# Side-chain substitutions in a minibinder against a Dactylosporangium sulfate transporter

The target is a sulfate transporter from Dactylosporangium, or possibly one domain of it.

Target sequence: MKDALIIDGELTVAVAAEQQARLRAFLERGTAADVDLSGVTELDTAGLQLLLVARREAAQRGITLTFHNPSRAVHDVFVMAHLDLDGAPR

Starting binder sequence: SSEKYFKFFIKFFDNGPPFFPVDDYEDPKELEEILYNALLDFLEARFKDEFSEEQAEKIARLLARDIVKAFENGDEPIFDVEELFRDIIEFLNS

Predicted complex (target, then binder):
Amino acid sequence: MKDALIIDGELTVAVAAEQQARLRAFLERGTAADVDLSGVTELDTAGLQLLLVARREAAQRGITLTFHNPSRAVHDVFVMAHLDLDGAPR
Amino acid sequence: SSEKYFKFFIKFFDNGPPFFPVDDYEDPKELEEILYNALLDFLEARFKDEFSEEQAEKIARLLARDIVKAFENGDEPIFDVEELFRDIIEFLNS
């Protein structure tokens, strides 16, 4: 879990541009990226898309991206959308 | 007015929105239903057989609700709806 990118608070359209920039910069730094979602208090479809885009961008670059410890807010959105977050906890 | 909603809604589509009547809306719930049905039609027209009926309904509902909320809060979208659906399809197939 060391060197994980931690996302706290809302992950919504209101902050999506800022958080996307953080994720993109994080992905550019290495071959493995761990993102901790335990502190996410709210997730909307913009936040959902941001996570899916990050996964696609990591795959295109050969970076192993893992989403860790999804909060209830994150989990509920993925369940509602019938999506399975493949970021099993570590 | 409904023109204000339409102007906001088209920001989510690079290739132009699905058919979307421009009418006066009485409240946000009416707009949400219009957007929901437009998004379902869009999914059927552009992504036929890529989503189960249940998935399409749930994704369209979630997105319609979020778009109305973004409009009311004055938030700007950063992603195109077509790209969102493609990203979801790619995720489902991974």
């Amino acid at each position: 879990m060391k060197d994980a990118l931690i996302i706290d608070g809302e992950l919504t359209v209101a902050v999506a541009a800022e958080q996307q920039a953080r994720l993109r910069a994080f992905l550019e730094r290495g071959t493995a990226a761990d993102v901790d979602l335990s502190g996410v208090t709210e997730l909307d479809t913009a936040g959902l898309q941001l996570l899916l885009v990050a996964r696609r961008e990591a795959a295109q670059r050969g970076i192993t991206l893992t989403f860790h410890n999804p909060s209830r807010a994150v989990h509920d959105v993925f369940v509602m959308a019938h999506l399975d977050l493949d970021g099993a906890p570590r | 007015s409904s023109e204000k909603y339409f102007k906001f809604f088209i920001k989510f589509f690079d290739n132009g929105p699905p058919f979307f009547p421009v009418d006066d809306y009485e409240d946000p719930k009416e707009l949400e239903e219009i957007l929901y049905n437009a998004l379902l039609d869009f999914l059927e027209a552009r992504f036929k057989d890529e989503f189960s009926e249940e998935q399409a309904e749930k994704i369209a509902r979630l997105l319609a609700r979020d778009i109305v909320k973004a409009f009311e809060n004055g938030d700007e979208p950063i992603f195109d709806v077509e790209e969102l659906f493609r990203d979801i399809i790619e995720f489902l197939n991974s």

All structures and effects on binding described here are computed predictions, presumably reasonable but not measured.

## Charged and aromatic contacts on helices 3 and 4

The first step, Lys69Arg, replaces a lysine on binder helix 3 that forms a salt bridge with target Glu42. The substitution is predicted to make binding stronger, and the variant becomes the incumbent, the design on which the next step builds. Arginine keeps the positive charge but only grazes Glu42, so the contacts do not explain the gain.

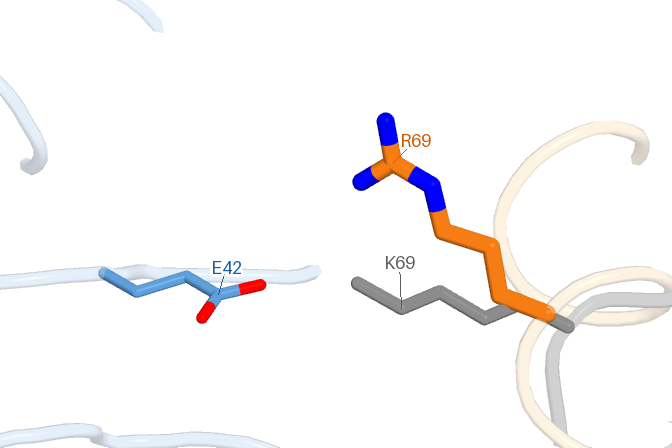
Lys69Arg beside target Glu42, with the old side chain in gray, the new one in orange and the target in blue. Here and below, any dashes link polar atoms that lie close in one sampled model; the text goes by what most predictions agree on, which may be fewer bonds.

Asp87Glu lengthens a helix 4 side chain that hydrogen-bonds to target Gln49, rests against Leu52 and pairs with Arg56. Introduced into the incumbent, it produces a loss in predicted binding and is set aside. Glutamate retains the salt bridge and reaches target Val53, but the bond to Gln49 disappears, as does one between binder Ser94 and target Arg55. The extra methylene probably carries the polar group past Gln49.

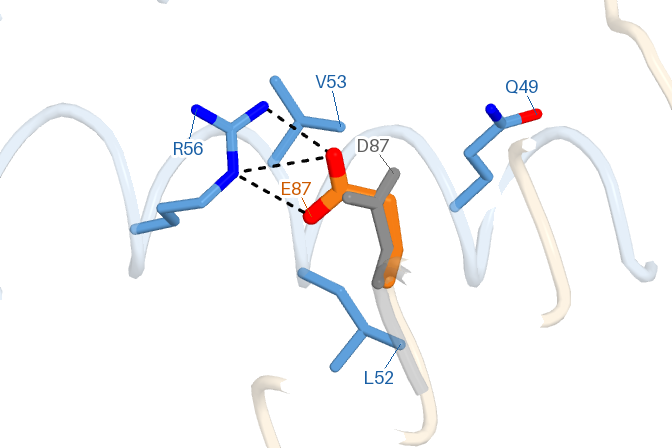
Asp87Glu with target Gln49, Leu52, Val53 and Arg56.

Phe91Pro removes a helix 4 ring that lies against target Leu52, Arg55, Phe78, Leu83 and Asp84. With it, the binder's modelled hold loosens greatly, and the incumbent stands. The variant cannot be placed reliably on the target. Proline likely both vacates a largely hydrophobic pocket and disturbs the helix.

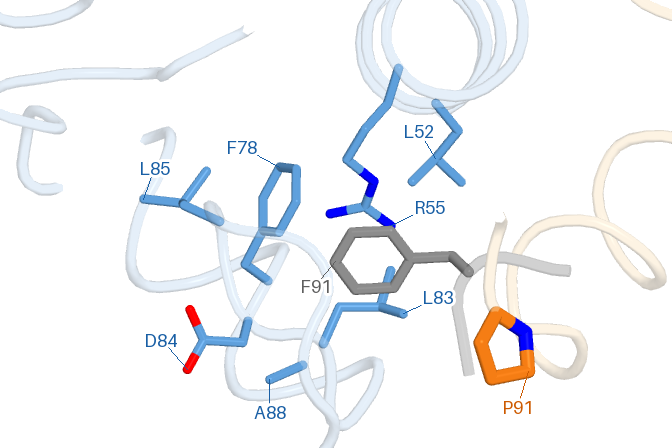
Phe91Pro among target residues including Leu52, Arg55, Phe78 and Leu83.

Glu83Asp+Asp87Asn alters neighbouring turns of helix 4, where binder Glu83 only brushes target Gln49 and binder Asp87 engages Gln49, Leu52 and Arg56. The pair is predicted to strengthen binding and is carried forward. Binder Asp83 now hydrogen-bonds to Gln49 and takes over the salt bridge with Arg56, while Asn87 hydrogen-bonds to both and stays against Leu52.

Elsewhere, binder Gln55 gains a bond to the backbone of target Ala81, and binder Phe79 meets target Thr45. Binder Glu54 leaves target His82, and binder Glu90 loses its salt bridge with Arg56. The shared polar network plausibly accounts for the gain, although neither substitution can be credited alone.

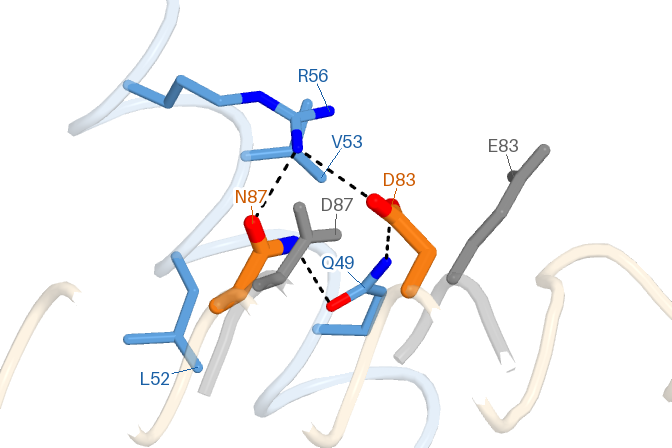
Glu83Asp+Asp87Asn with target Gln49, Leu52, Val53 and Arg56.

## Helix 3 around target Thr45

Asp66Phe replaces a binder aspartate that hydrogen-bonds to the side chain and backbone of target Thr45 while lying close to the like-charged Asp44. In the incumbent, it produces a large loss in computed binding and is discarded. No dependable bound arrangement emerges. The bonds to Thr45 seem to outweigh any repulsion, and the ring may also be too bulky.

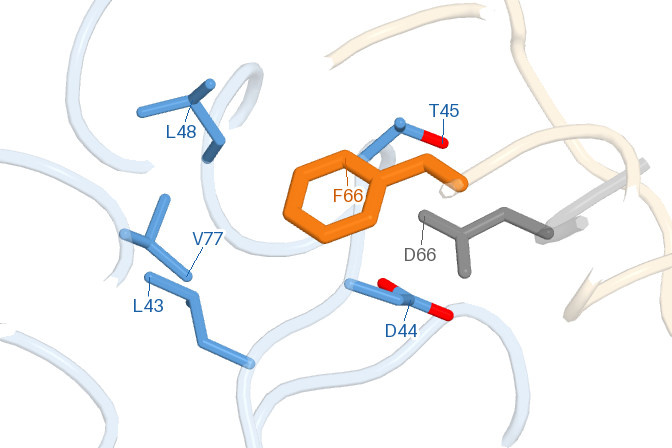
Asp66Phe with target Leu43, Asp44, Thr45, Leu48 and Val77.

Leu62Ile moves the branch point of a binder side chain touching target Thr45 and Met80. The predicted hold is essentially unchanged, and leucine stays. Isoleucine meets the same residues, suggesting that either aliphatic shape serves.

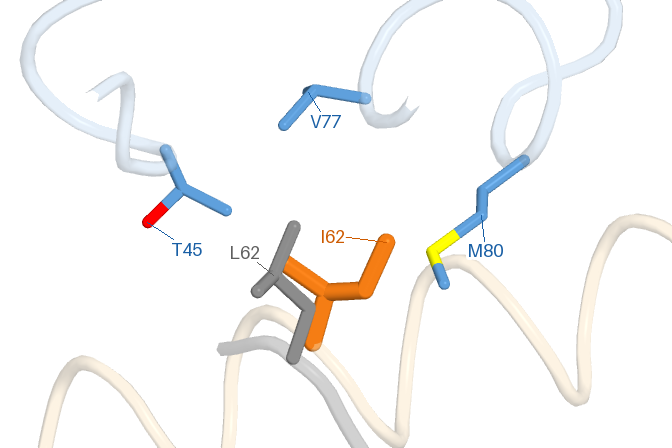
Leu62Ile with target Thr45, Val77 and Met80.

## Helix 4 and its flanking loops

Leu92Asn puts an amide near the end of helix 4, where leucine leans on target Leu83. It makes modelled binding stronger and joins the incumbent. Asn92 lies against target Leu83 and Asp84 and hydrogen-bonds to the backbone of His82 and Asp84. Binder Ile88 also reaches Leu83, although binder Phe91 loses contact with Asp84 and Ser94 its bond to target Arg55. The amide probably helps by satisfying exposed backbone groups in this target loop, which leucine cannot do.

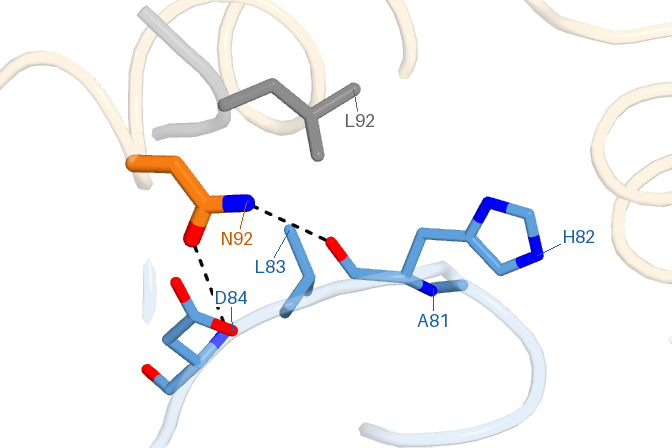
Leu92Asn with target Ala81, His82, Leu83 and Asp84.

Phe79Trp+Leu84Ala enlarges a binder loop residue lying over target Thr45, Ala46 and Gln49, and shortens a helix 4 residue touching target Leu48 and Gln49. Together they produce a large loss in predicted binding and are not kept. Tryptophan has the same partners as phenylalanine. Alanine still touches Gln49, with a backbone hydrogen bond, but no longer reaches Leu48, and binder Asp83 loses its bond to Gln49. A gap left by leucine is a plausible cause, though crowding by tryptophan cannot be excluded.

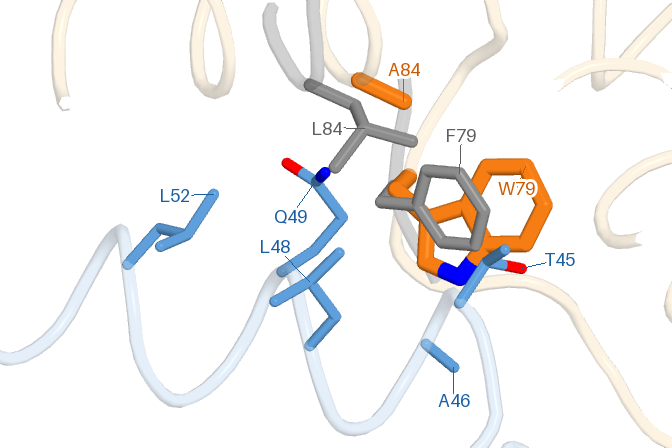
Phe79Trp+Leu84Ala with target Thr45, Ala46, Leu48, Gln49 and Leu52.

Glu76Tyr+Asn87Phe replaces a binder loop glutamate that scarcely meets target Val13, along with the asparagine bonded to target Gln49 and Arg56. With both, the computed hold loosens sharply, and the incumbent remains. The binder's position becomes uncertain. Losing the hydrogen bonds at 87 is the likelier cause, but the effects are not separated.

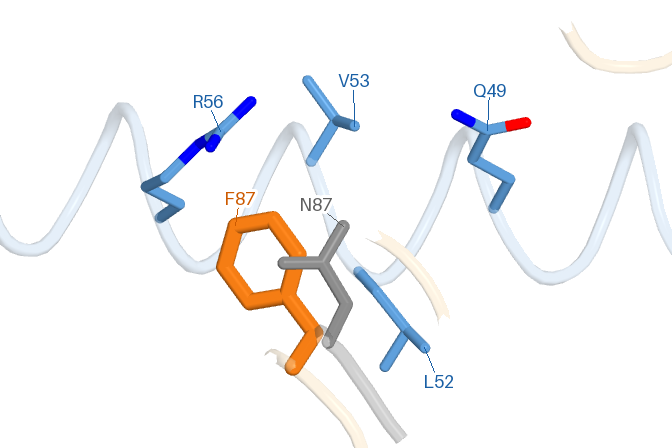
Asn87Phe with target Gln49, Leu52, Val53 and Arg56.

Ser94Leu changes the binder's terminal residue, now only in marginal contact with target Arg55. It makes predicted binding no different and is not adopted. Leucine settles against target Arg55 and Arg56, but such contact at a presumably mobile chain end may be worth little.

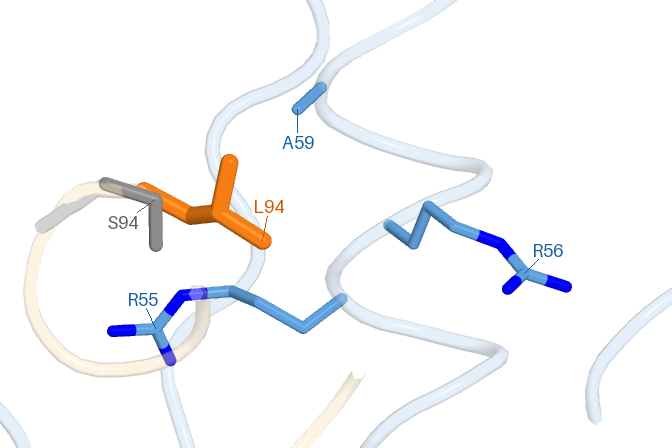
Ser94Leu with target Arg55, Arg56 and Ala59.

## Helix 3 and the loop that follows it

Gln55Phe replaces a helix 3 glutamine that touches target Ala81 and His82 and hydrogen-bonds to the Ala81 backbone. Introduced into the incumbent, it produces a large loss in modelled binding and is dropped. The ring keeps both neighbours but cannot form the bond. Binder Lys58, Ile78 and Phe79 also lose contact with target Met80, Ala16 and Thr45, respectively, which suggests that glutamine helps seat the whole binder.

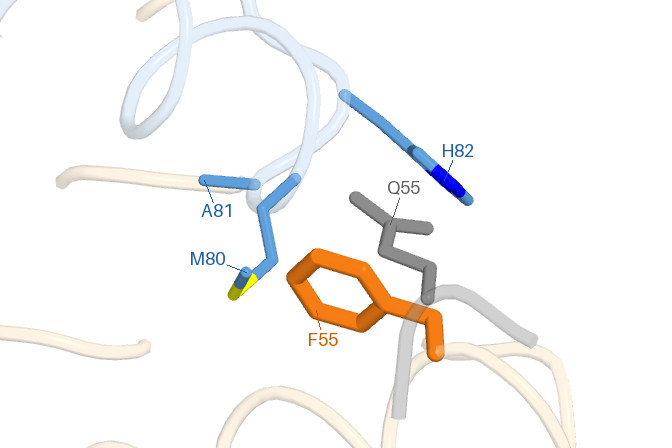
Gln55Phe with target Met80, Ala81 and His82.

Ile78Leu exchanges isomers in the binder loop, where isoleucine rests on target Ala16. The expected hold stays about the same, so isoleucine remains. Leucine touches target Ala17 as well, but this patch appears indifferent to the branching.

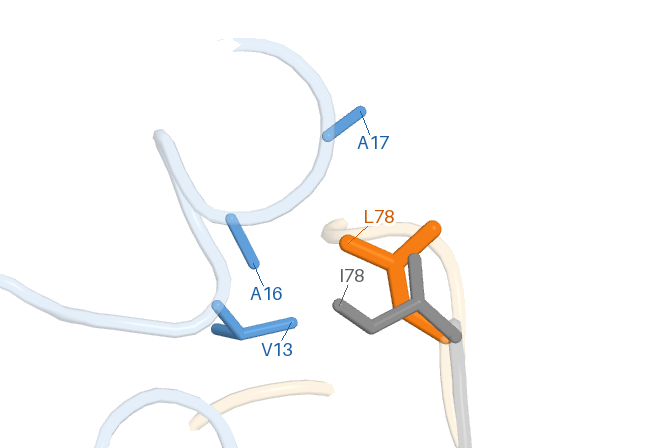
Ile78Leu with target Val13, Ala16 and Ala17.

Phe79Ala removes the binder ring covering target Thr45, Ala46 and Gln49. It makes no appreciable difference to predicted binding, and phenylalanine is retained. Alanine has no persistent target contact, while binder Ile78 shifts from target Ala16 to Gln49, perhaps compensating. The ring thus seems dispensable, which points tentatively to Leu84Ala in the earlier pair, although tolerating a smaller residue does not imply room for tryptophan.

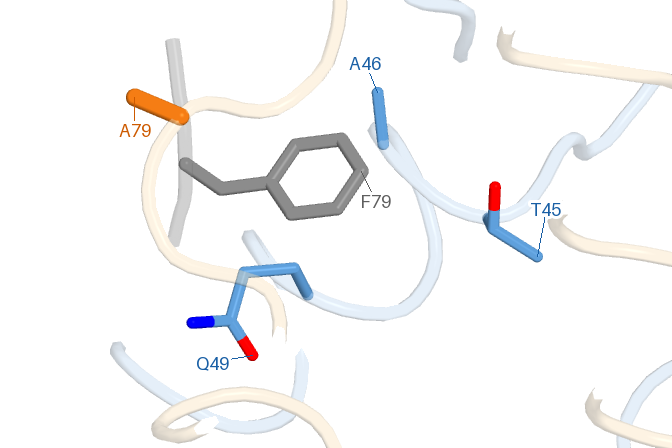
Phe79Ala with target Thr45, Ala46 and Gln49.

## The nonpolar face opposite target Leu48, Leu52 and Leu83

Phe91Arg places a charge where the binder's ring now meets target Leu52, Arg55, Phe67, Phe78 and Leu83. It produces a large loss in computed binding and is rejected. As with proline, no well-defined complex results. The pocket probably needs nonpolar bulk, and target Arg55 may also repel the new arginine.

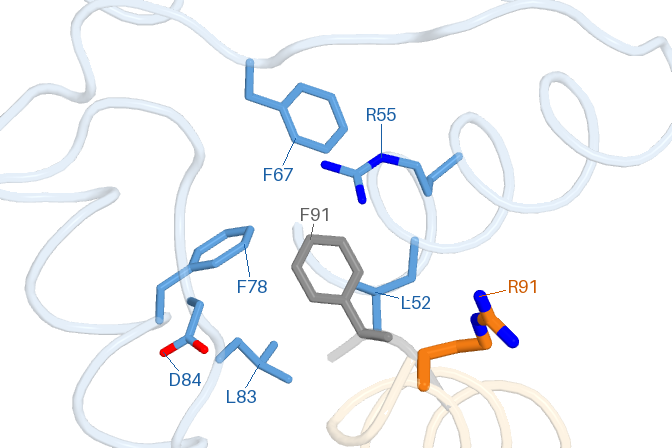
Phe91Arg, laid onto the incumbent's pose, with target Leu52, Arg55, Phe67, Phe78, Leu83 and Asp84.

Leu84Asp puts a carboxylate in place of the binder leucine adjoining target Leu48 and Gln49. With it, the predicted hold loosens markedly, and leucine stays. The variant finds no reliable placement, probably because burying an unpaired charge is costly.

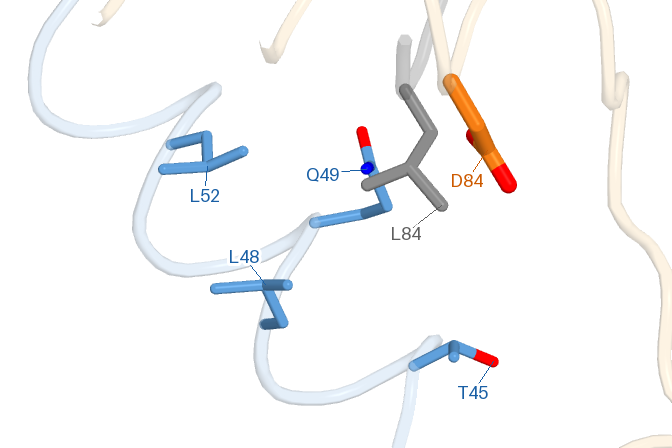
Leu84Asp with target Thr45, Leu48, Gln49 and Leu52.

Leu84Arg brings the opposite charge to the same site beside target Leu48 and Gln49. It is predicted to make binding much weaker and is set aside. The bound arrangement is again uncertain. Alongside the aspartate and alanine variants, this suggests a need for a sizeable hydrophobic side chain.

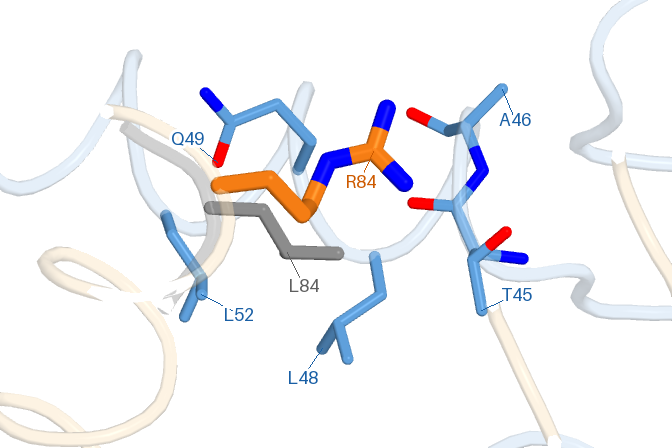
Leu84Arg, laid onto the incumbent's pose, with target Thr45, Ala46, Leu48, Gln49 and Leu52.

Leu63His+Ile88Glu changes a helix 3 leucine touching target Thr45 and a helix 4 isoleucine touching target Leu83. The pair produces a large loss in modelled binding, leaving the incumbent in place. Histidine adds a hydrogen bond to Thr45, and glutamate lies against target Leu52 and Leu83. However, binder Gln55 loses its bond to target Ala81, and binder Leu62 parts from Thr45. An acid between leucines is a likely liability, though histidine may share responsibility.

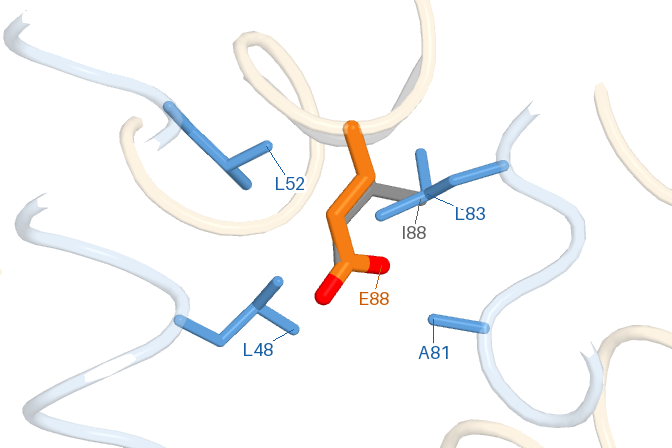
Ile88Glu with target Leu48, Leu52, Ala81 and Leu83.

## The interface as a whole

The best design carries Lys69Arg+Glu83Asp+Asp87Asn+Leu92Asn and is predicted to bind far better than the starting design.

Final binder sequence: SSEKYFKFFIKFFDNGPPFFPVDDYEDPKELEEILYNALLDFLEARFKDEFSEEQAEKIARLLARDIVRAFENGDEPIFDVEDLFRNIIEFNNS

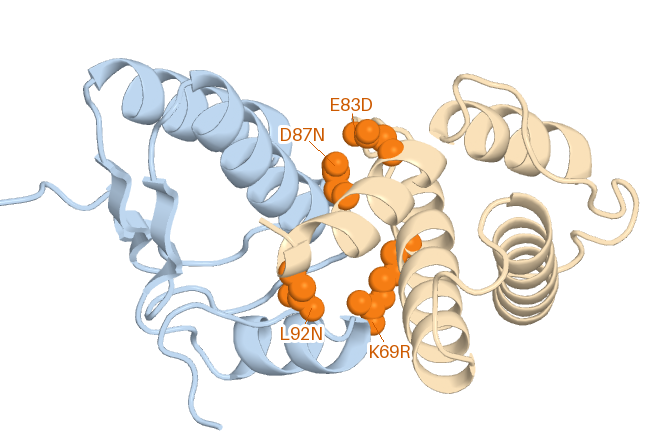
The final complex, with the target in pale blue, the binder in pale orange and side chains that differ from the start as orange spheres.

The predictions favor a hydrophobic centre on binder helix 4, with Phe91 in the pocket around target Leu52, Phe67, Phe78 and Leu83, and binder Leu84 against target Leu48. Nonpolar residues also seem preferred at binder positions 63 and 88, although these are tested only together.

Around this centre, they favor well-fitted polar side chains: binder Asp66 at target Thr45, binder Gln55 and Asn92 along the target backbone from Ala81 to Asp84, and the binder pair Asp83 and Asn87 at target Gln49 and Arg56. Arginine is preferred to lysine at binder position 69 for no evident reason, while positions 62, 78, 79 and 94 tolerate the single substitutions tried, without gain. The changes to avoid in the binder are charge at 84, arginine or proline at 91, the longer glutamate at 87, and aromatic rings in place of the hydrogen-bonding residues at 55, 66 and probably 87.